User: The target is putative prefoldin subunit 6 from a leotiomyceta fungus, and the binder is a nanobody.

Target: MEKTQQINNLSEDYQTIQRDLQSTIQSRQQLESQLQENKEIQREFANLANDANIYKMVGPVLLKQEKSEAVVAVDARVEFINNEIKKVEDKIKELSSKSEAIRVQIPA

Starting nanobody: EVQLVESGGGLVQAGGSLRLSCAASGSPVSSYTMGWYRQAPGKQRVVVASIKIDGSTNYSNSVKGRFTISRDNAKNTVYLQMNSLKPEDTAVYYCWLLLKLGYGYWGQGTQVTVSS

This is the structural model for those sequences.
Amino acid sequence: MEKTQQINNLSEDYQTIQRDLQSTIQSRQQLESQLQENKEIQREFANLANDANIYKMVGPVLLKQEKSEAVVAVDARVEFINNEIKKVEDKIKELSSKSEAIRVQIPA
Amino acid sequence: EVQLVESGGGLVQAGGSLRLSCAASGSPVSSYTMGWYRQAPGKQRVVVASIKIDGSTNYSNSVKGRFTISRDNAKNTVYLQMNSLKPEDTAVYYCWLLLKLGYGYWGQGTQVTVSS
């Protein structure tokens, strides 16, 4: 009875970690997609003349943007997203290690 | 370098027609959602028409049935055919190009004046 309950507890922990791992992997995919969109904007801005008429859509309204301000904002987002990806990758490594440690304790 | 240059504006009588052109350089018009805004004196820019990468179009209710947006990839140009013009259509018309994340840009505009 005690050994059966210990195995059930390990199985529940494993399943919880697997769900967290999958959720964290999905978060990484979303961050990677956001990163690529921001990098695409960086490339487009690099091709614009200094006097180009840039806008930012906010709801239904187009707001004129100064090129220098838009570039700074996008560069900052790229840096932020890169840092978030590193945190998420570290979490994936942590969860993967915990998952393996539990898995080897469960009888096949 | 990407630039948008509008042309074809002018003075026209009510009921008449104009064709606006937006010549793009630096990137193919087929790679972007593009469109037209207009700004009447003292008013905000208002969406008039758009054409997506797949060629599908959208129009504001005020111009539906009278205006047609089209794209000529060989000339790298987007057009706005304006028929049955009304004095209320008087505005500066801007060609715009949509980028990701809500960014975009527009040209210098072309004046359309419709007399009664």

Where is the site?

Advisor: It spans two target helices, around I41 and V74, and the strands carrying Y55 and L62. The binder's CDR3 pairs backbone to backbone with target Y55 and M57. Numbering is sequential along each chain, not an antibody scheme. All structures and binding effects here are computed predictions, not laboratory measurements.

User: What is expected of binder mutation G102W, with the start as the baseline?

Advisor: Binding is likely impaired. The glycine forms a backbone hydrogen bond with target M57, and the mutant cannot be placed reliably. Tryptophan may be too bulky there.

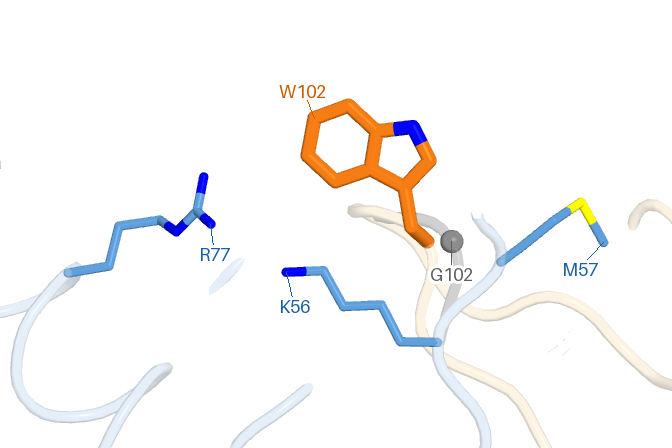
G102W, with the old side chain gray, the new one orange, and target K56, M57 and R77 blue. Only one of the repeated predictions is pictured each time, with dashes for its possible hydrogen bonds; a bond that most other predictions lack is treated as absent in the text.

User: Does L98R+L99I hurt or help?

Advisor: Neither, by prediction, so the baseline stays. Isoleucine keeps leucine's contacts with target I41 and E44, while position 98 merely goes from grazing target Y55 to grazing M57.

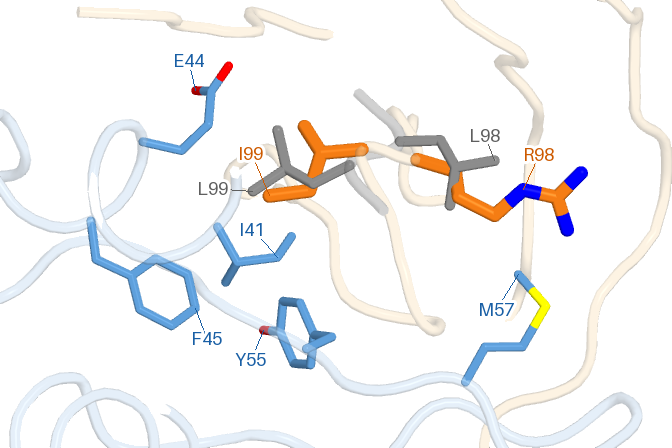
L98R+L99I with target I41, E44, Y55 and M57.

User: How does W96V rank?

Advisor: Above the baseline in predicted binding, so it is kept. At the base of CDR3, tryptophan hardly reaches target Y55, whereas valine rests against it. The smaller residue may fit better, although binder L101 and Y103 lose some helix contact.

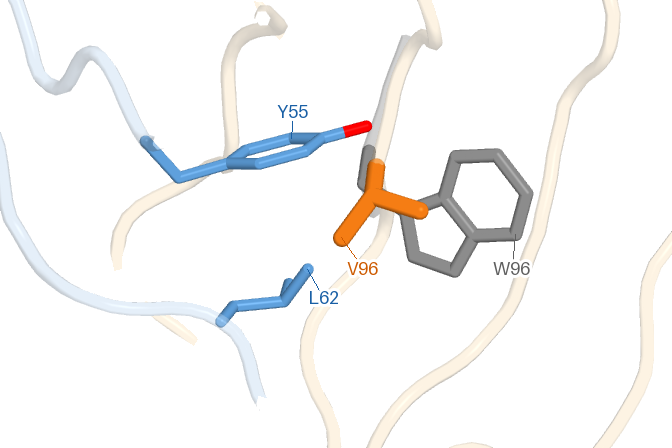
W96V with target Y55 and L62.

User: What is the outlook for L97N+L101W?

Advisor: Binding is predicted to improve, and both carry forward. Position 97 keeps its backbone hydrogen bond to target Y55. Like leucine, W101 contacts target N38 and K56, but it adds Q34, I41, R77 and a hydrogen bond to E37. Binder V2 also gains target N47 and L48. The broad indole plausibly helps, though neither mutation is isolated here.

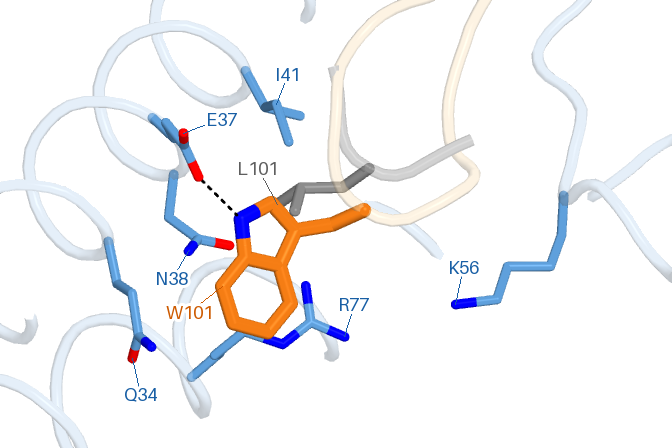
L101W with target Q34, E37, N38 and I41.

User: Is S27A+Y32D helpful or harmful?

Advisor: It is predicted to hurt greatly, leaving no dependable pose. Both original CDR1 residues hydrogen-bond to target E44, and Y32 also to E40. Removing those donors and putting aspartate beside glutamates may explain it.

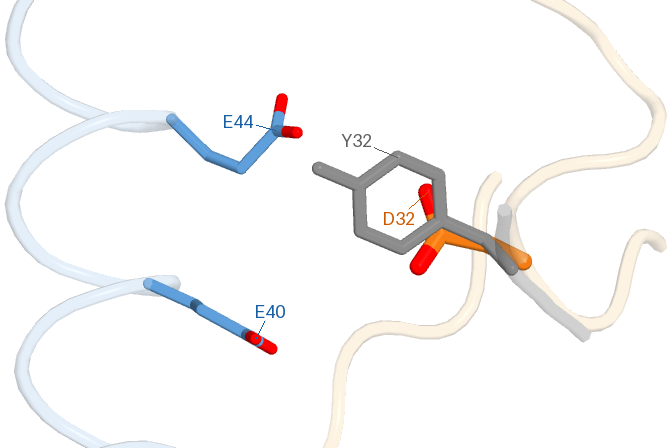
Y32D with target E40 and E44.

User: Where does K100E+Y103P place?

Advisor: Far below the baseline in the predictions, without a trustworthy complex. Binder K100 forms a salt bridge with target E37, and Y103 lies against target F45, K56, A70 and V74. Glutamate could repel E37, while proline removes the aromatic ring and may distort the paired strand.

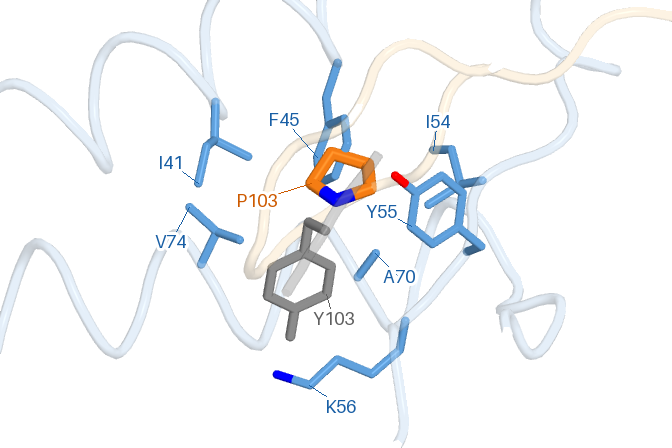
Y103P laid onto the baseline's pose, with target F45, K56, A70 and V74.

User: What should I expect from L99M+Y103W?

Advisor: Better predicted binding, making this the new baseline. Methionine retains leucine's contacts with target I41, E44 and F45. W103 keeps tyrosine's partners and adds target I41, I54, Q65 and A73. It seems to fill this largely hydrophobic pocket more fully, though the gain belongs to the pair.

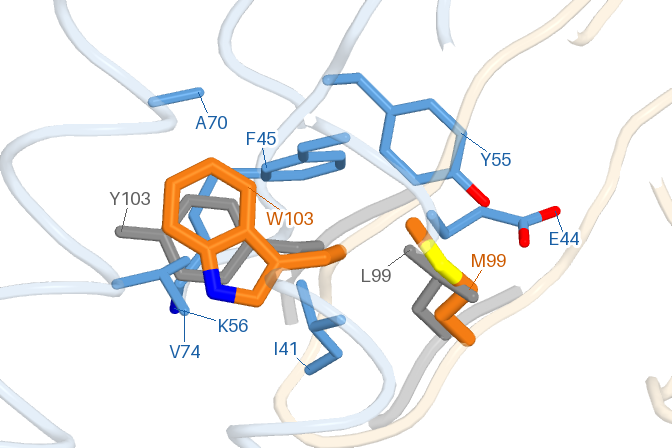
L99M+Y103W with target I41, F45, A70 and V74.

User: Does W101L+W103Y help or hurt?

Advisor: It hurts modelled binding severely. Leucine touches target E37 and N38 but loses Q34, I41 and the hydrogen bonds to E37 and K56. Tyrosine keeps only target F45, K56 and V74. Shrinking both residues probably leaves the helices poorly covered.

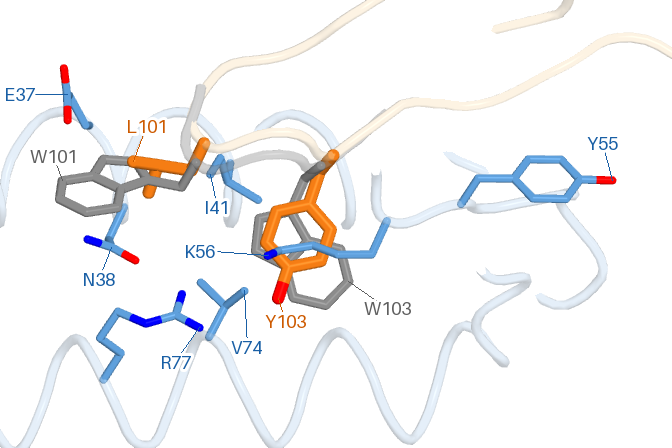
W101L+W103Y with target E37, N38, K56 and V74.

User: How does M34V+W103F compare?

Advisor: Its predicted binding falls far below the baseline. Phenylalanine reaches only target F45, A70 and V74, and binder Y105 loses target E44. Binder position 34, in CDR1, has no stable target contact either way, so contacts cannot explain any part it plays.

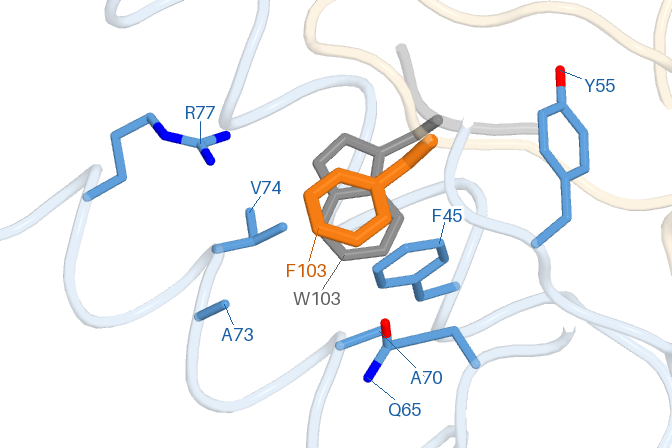
W103F with target F45, A70 and V74.

User: What is the forecast for S31R+L98H?

Advisor: Binding is likely improved, and both join the baseline. Serine only skims target E40, whereas arginine forms salt bridges with E40 and E44. Histidine turns a marginal contact with target Y55 into a hydrogen bond. Either or both could outweigh binder Y32's lost bond to target E40.

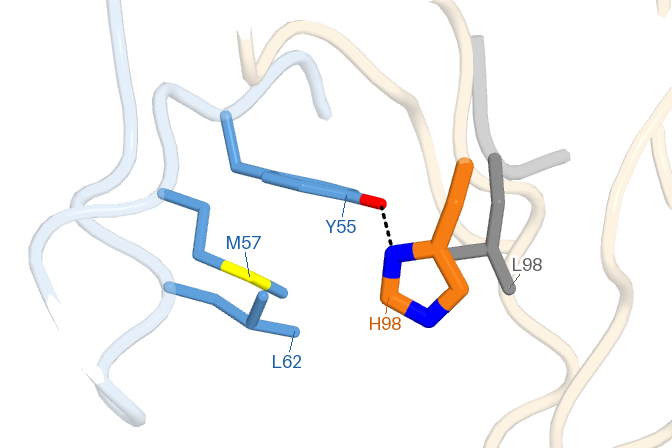
L98H with target Y55, M57 and L62.

User: What does G104S+Y105N do to binding?

Advisor: It is expected to hurt. Serine preserves backbone pairing with target Y55, but asparagine trades tyrosine's hold on target E44 and L48 for a bond to the N53 backbone. Binder Y37 and V96 also lose their packing on the target strands.

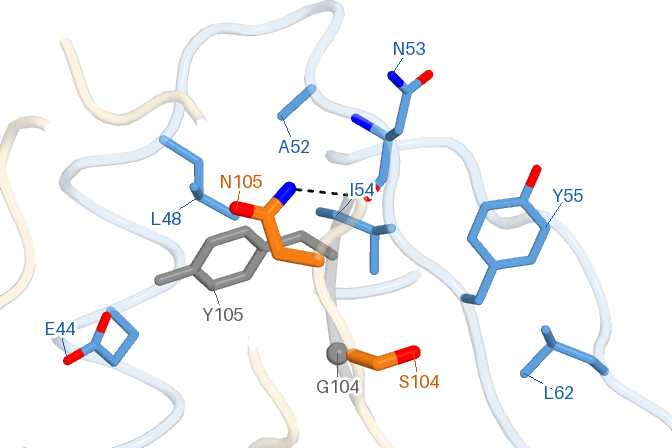
G104S+Y105N with target E44, L48, N53 and Y55.

User: Where does R31H+G104Y rank?

Advisor: Far below the baseline, as modelled. Histidine loses the salt bridges to target E40 and E44. Y104 keeps the backbone pairing and meets target M57 and L62, but apparently displaces binder Y37 and V96 from the strands.

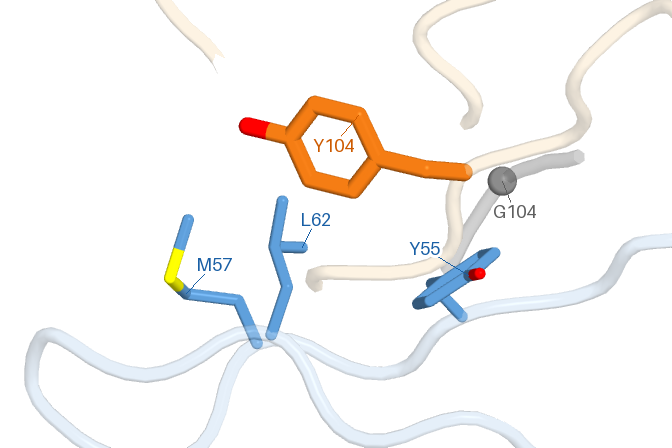
G104Y with target Y55, M57 and L62.

User: What is expected of G104R alone?

Advisor: Weaker predicted binding. Arginine keeps the backbone bond and leans on target Y55, yet binder Y37 again loses target L62, and V96 loses Y55 and L62. The serine, tyrosine and arginine mutants share these losses, suggesting that even a small side chain crowds this spot.

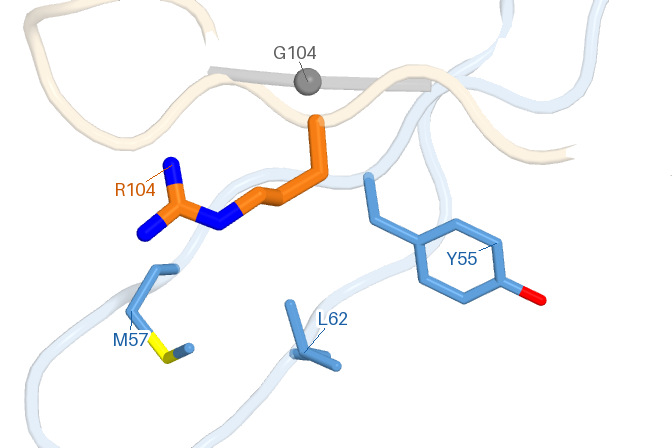
G104R with target Y55, M57 and L62.

User: Does W103F by itself hurt or help?

Advisor: It hurts predicted binding. Phenylalanine retains target F45, K56, A70 and V74 but gives up I41, I54, Q65 and A73. This isolates position 103 and suggests the pocket prefers the larger ring system.

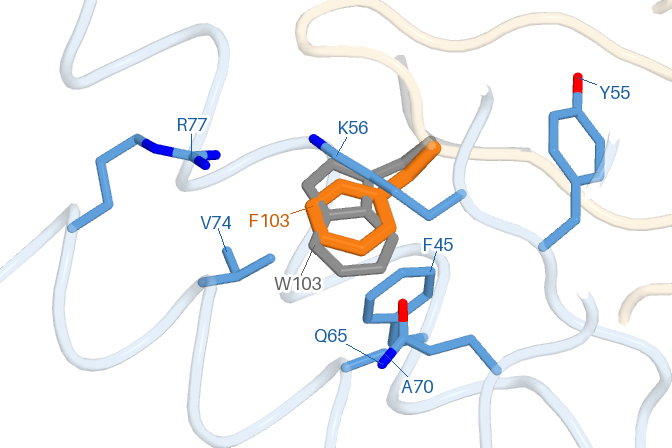
W103F with target F45, K56, Q65 and V74.

User: How does Y32F+Y105G rank?

Advisor: Far below the baseline in predicted binding. Phenylalanine still touches target E44 but lacks the hydroxyl that bonds to it. Glycine gives up tyrosine's hydrogen bond to target E44 and its packing against E44 and L48, only brushing N53, I54 and Y55. Either loss could contribute.

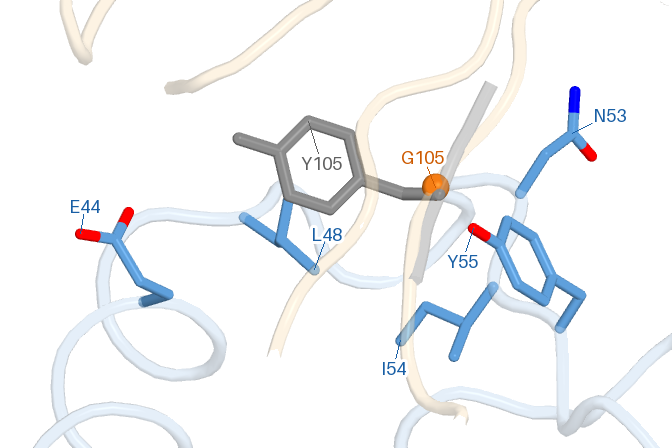
Y105G with target E44, L48, N53, I54 and Y55.

User: What is the outlook for W101L alone?

Advisor: Computed binding is impaired. Leucine still contacts target E37, I41 and K56, but loses Q34 and cannot donate the indole's hydrogen bond to E37. Binder S27, R31 and Y105 also lose polar links to target E44, so the effect may spread along the helix.

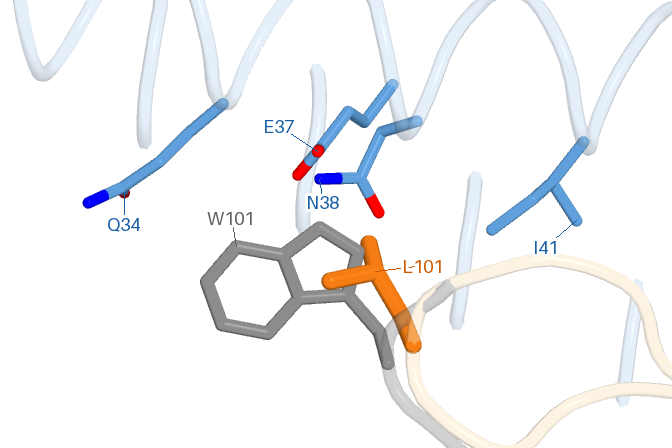
W101L with target Q34, E37, N38 and I41.

User: Which design is best overall?

Advisor: The one carrying S31R+W96V+L97N+L98H+L99M+L101W+Y103W. Its predicted binding is far better than the start's, and its interface is modelled with confidence.

Final nanobody: EVQLVESGGGLVQAGGSLRLSCAASGSPVSRYTMGWYRQAPGKQRVVVASIKIDGSTNYSNSVKGRFTISRDNAKNTVYLQMNSLKPEDTAVYYCVNHMKWGWGYWGQGTQVTVSS

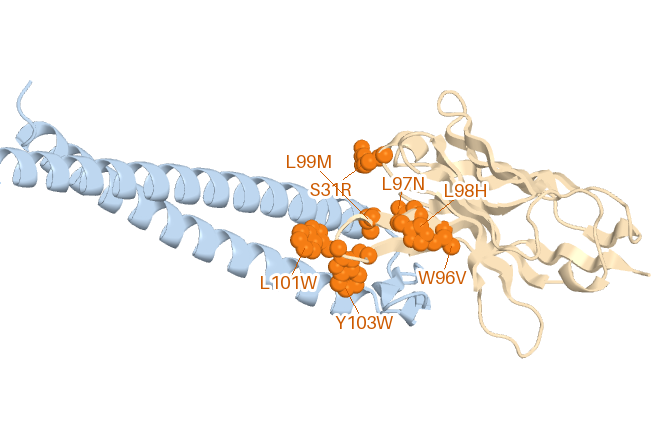
The whole final complex, with the target pale blue, the binder pale orange, and side chains that differ from the start as orange spheres.

User: What does this target want from a binder?

Advisor: The predictions favor a CDR3 that pairs with the target strand at Y55 and M57, with glycine at binder positions 102 and 104. They favor tryptophan at 103, in the pocket around target F45 and V74, and at 101, bonding to target E37. Binder V96 and H98 meet target Y55, M99 and Y105 cover the helix around target E44, and framework W106 extends the pairing to target N53. The acidic target residues E37, E40 and E44 appear to suit positive charges and hydrogen-bond donors, such as binder R31, Y32, K100 and Y105.

The predictions argue against replacing either glycine or shrinking either CDR3 tryptophan. They also disfavor proline at 103, acidic residues facing the glutamates and removal of the donors around target E44, though that evidence comes only from paired mutations.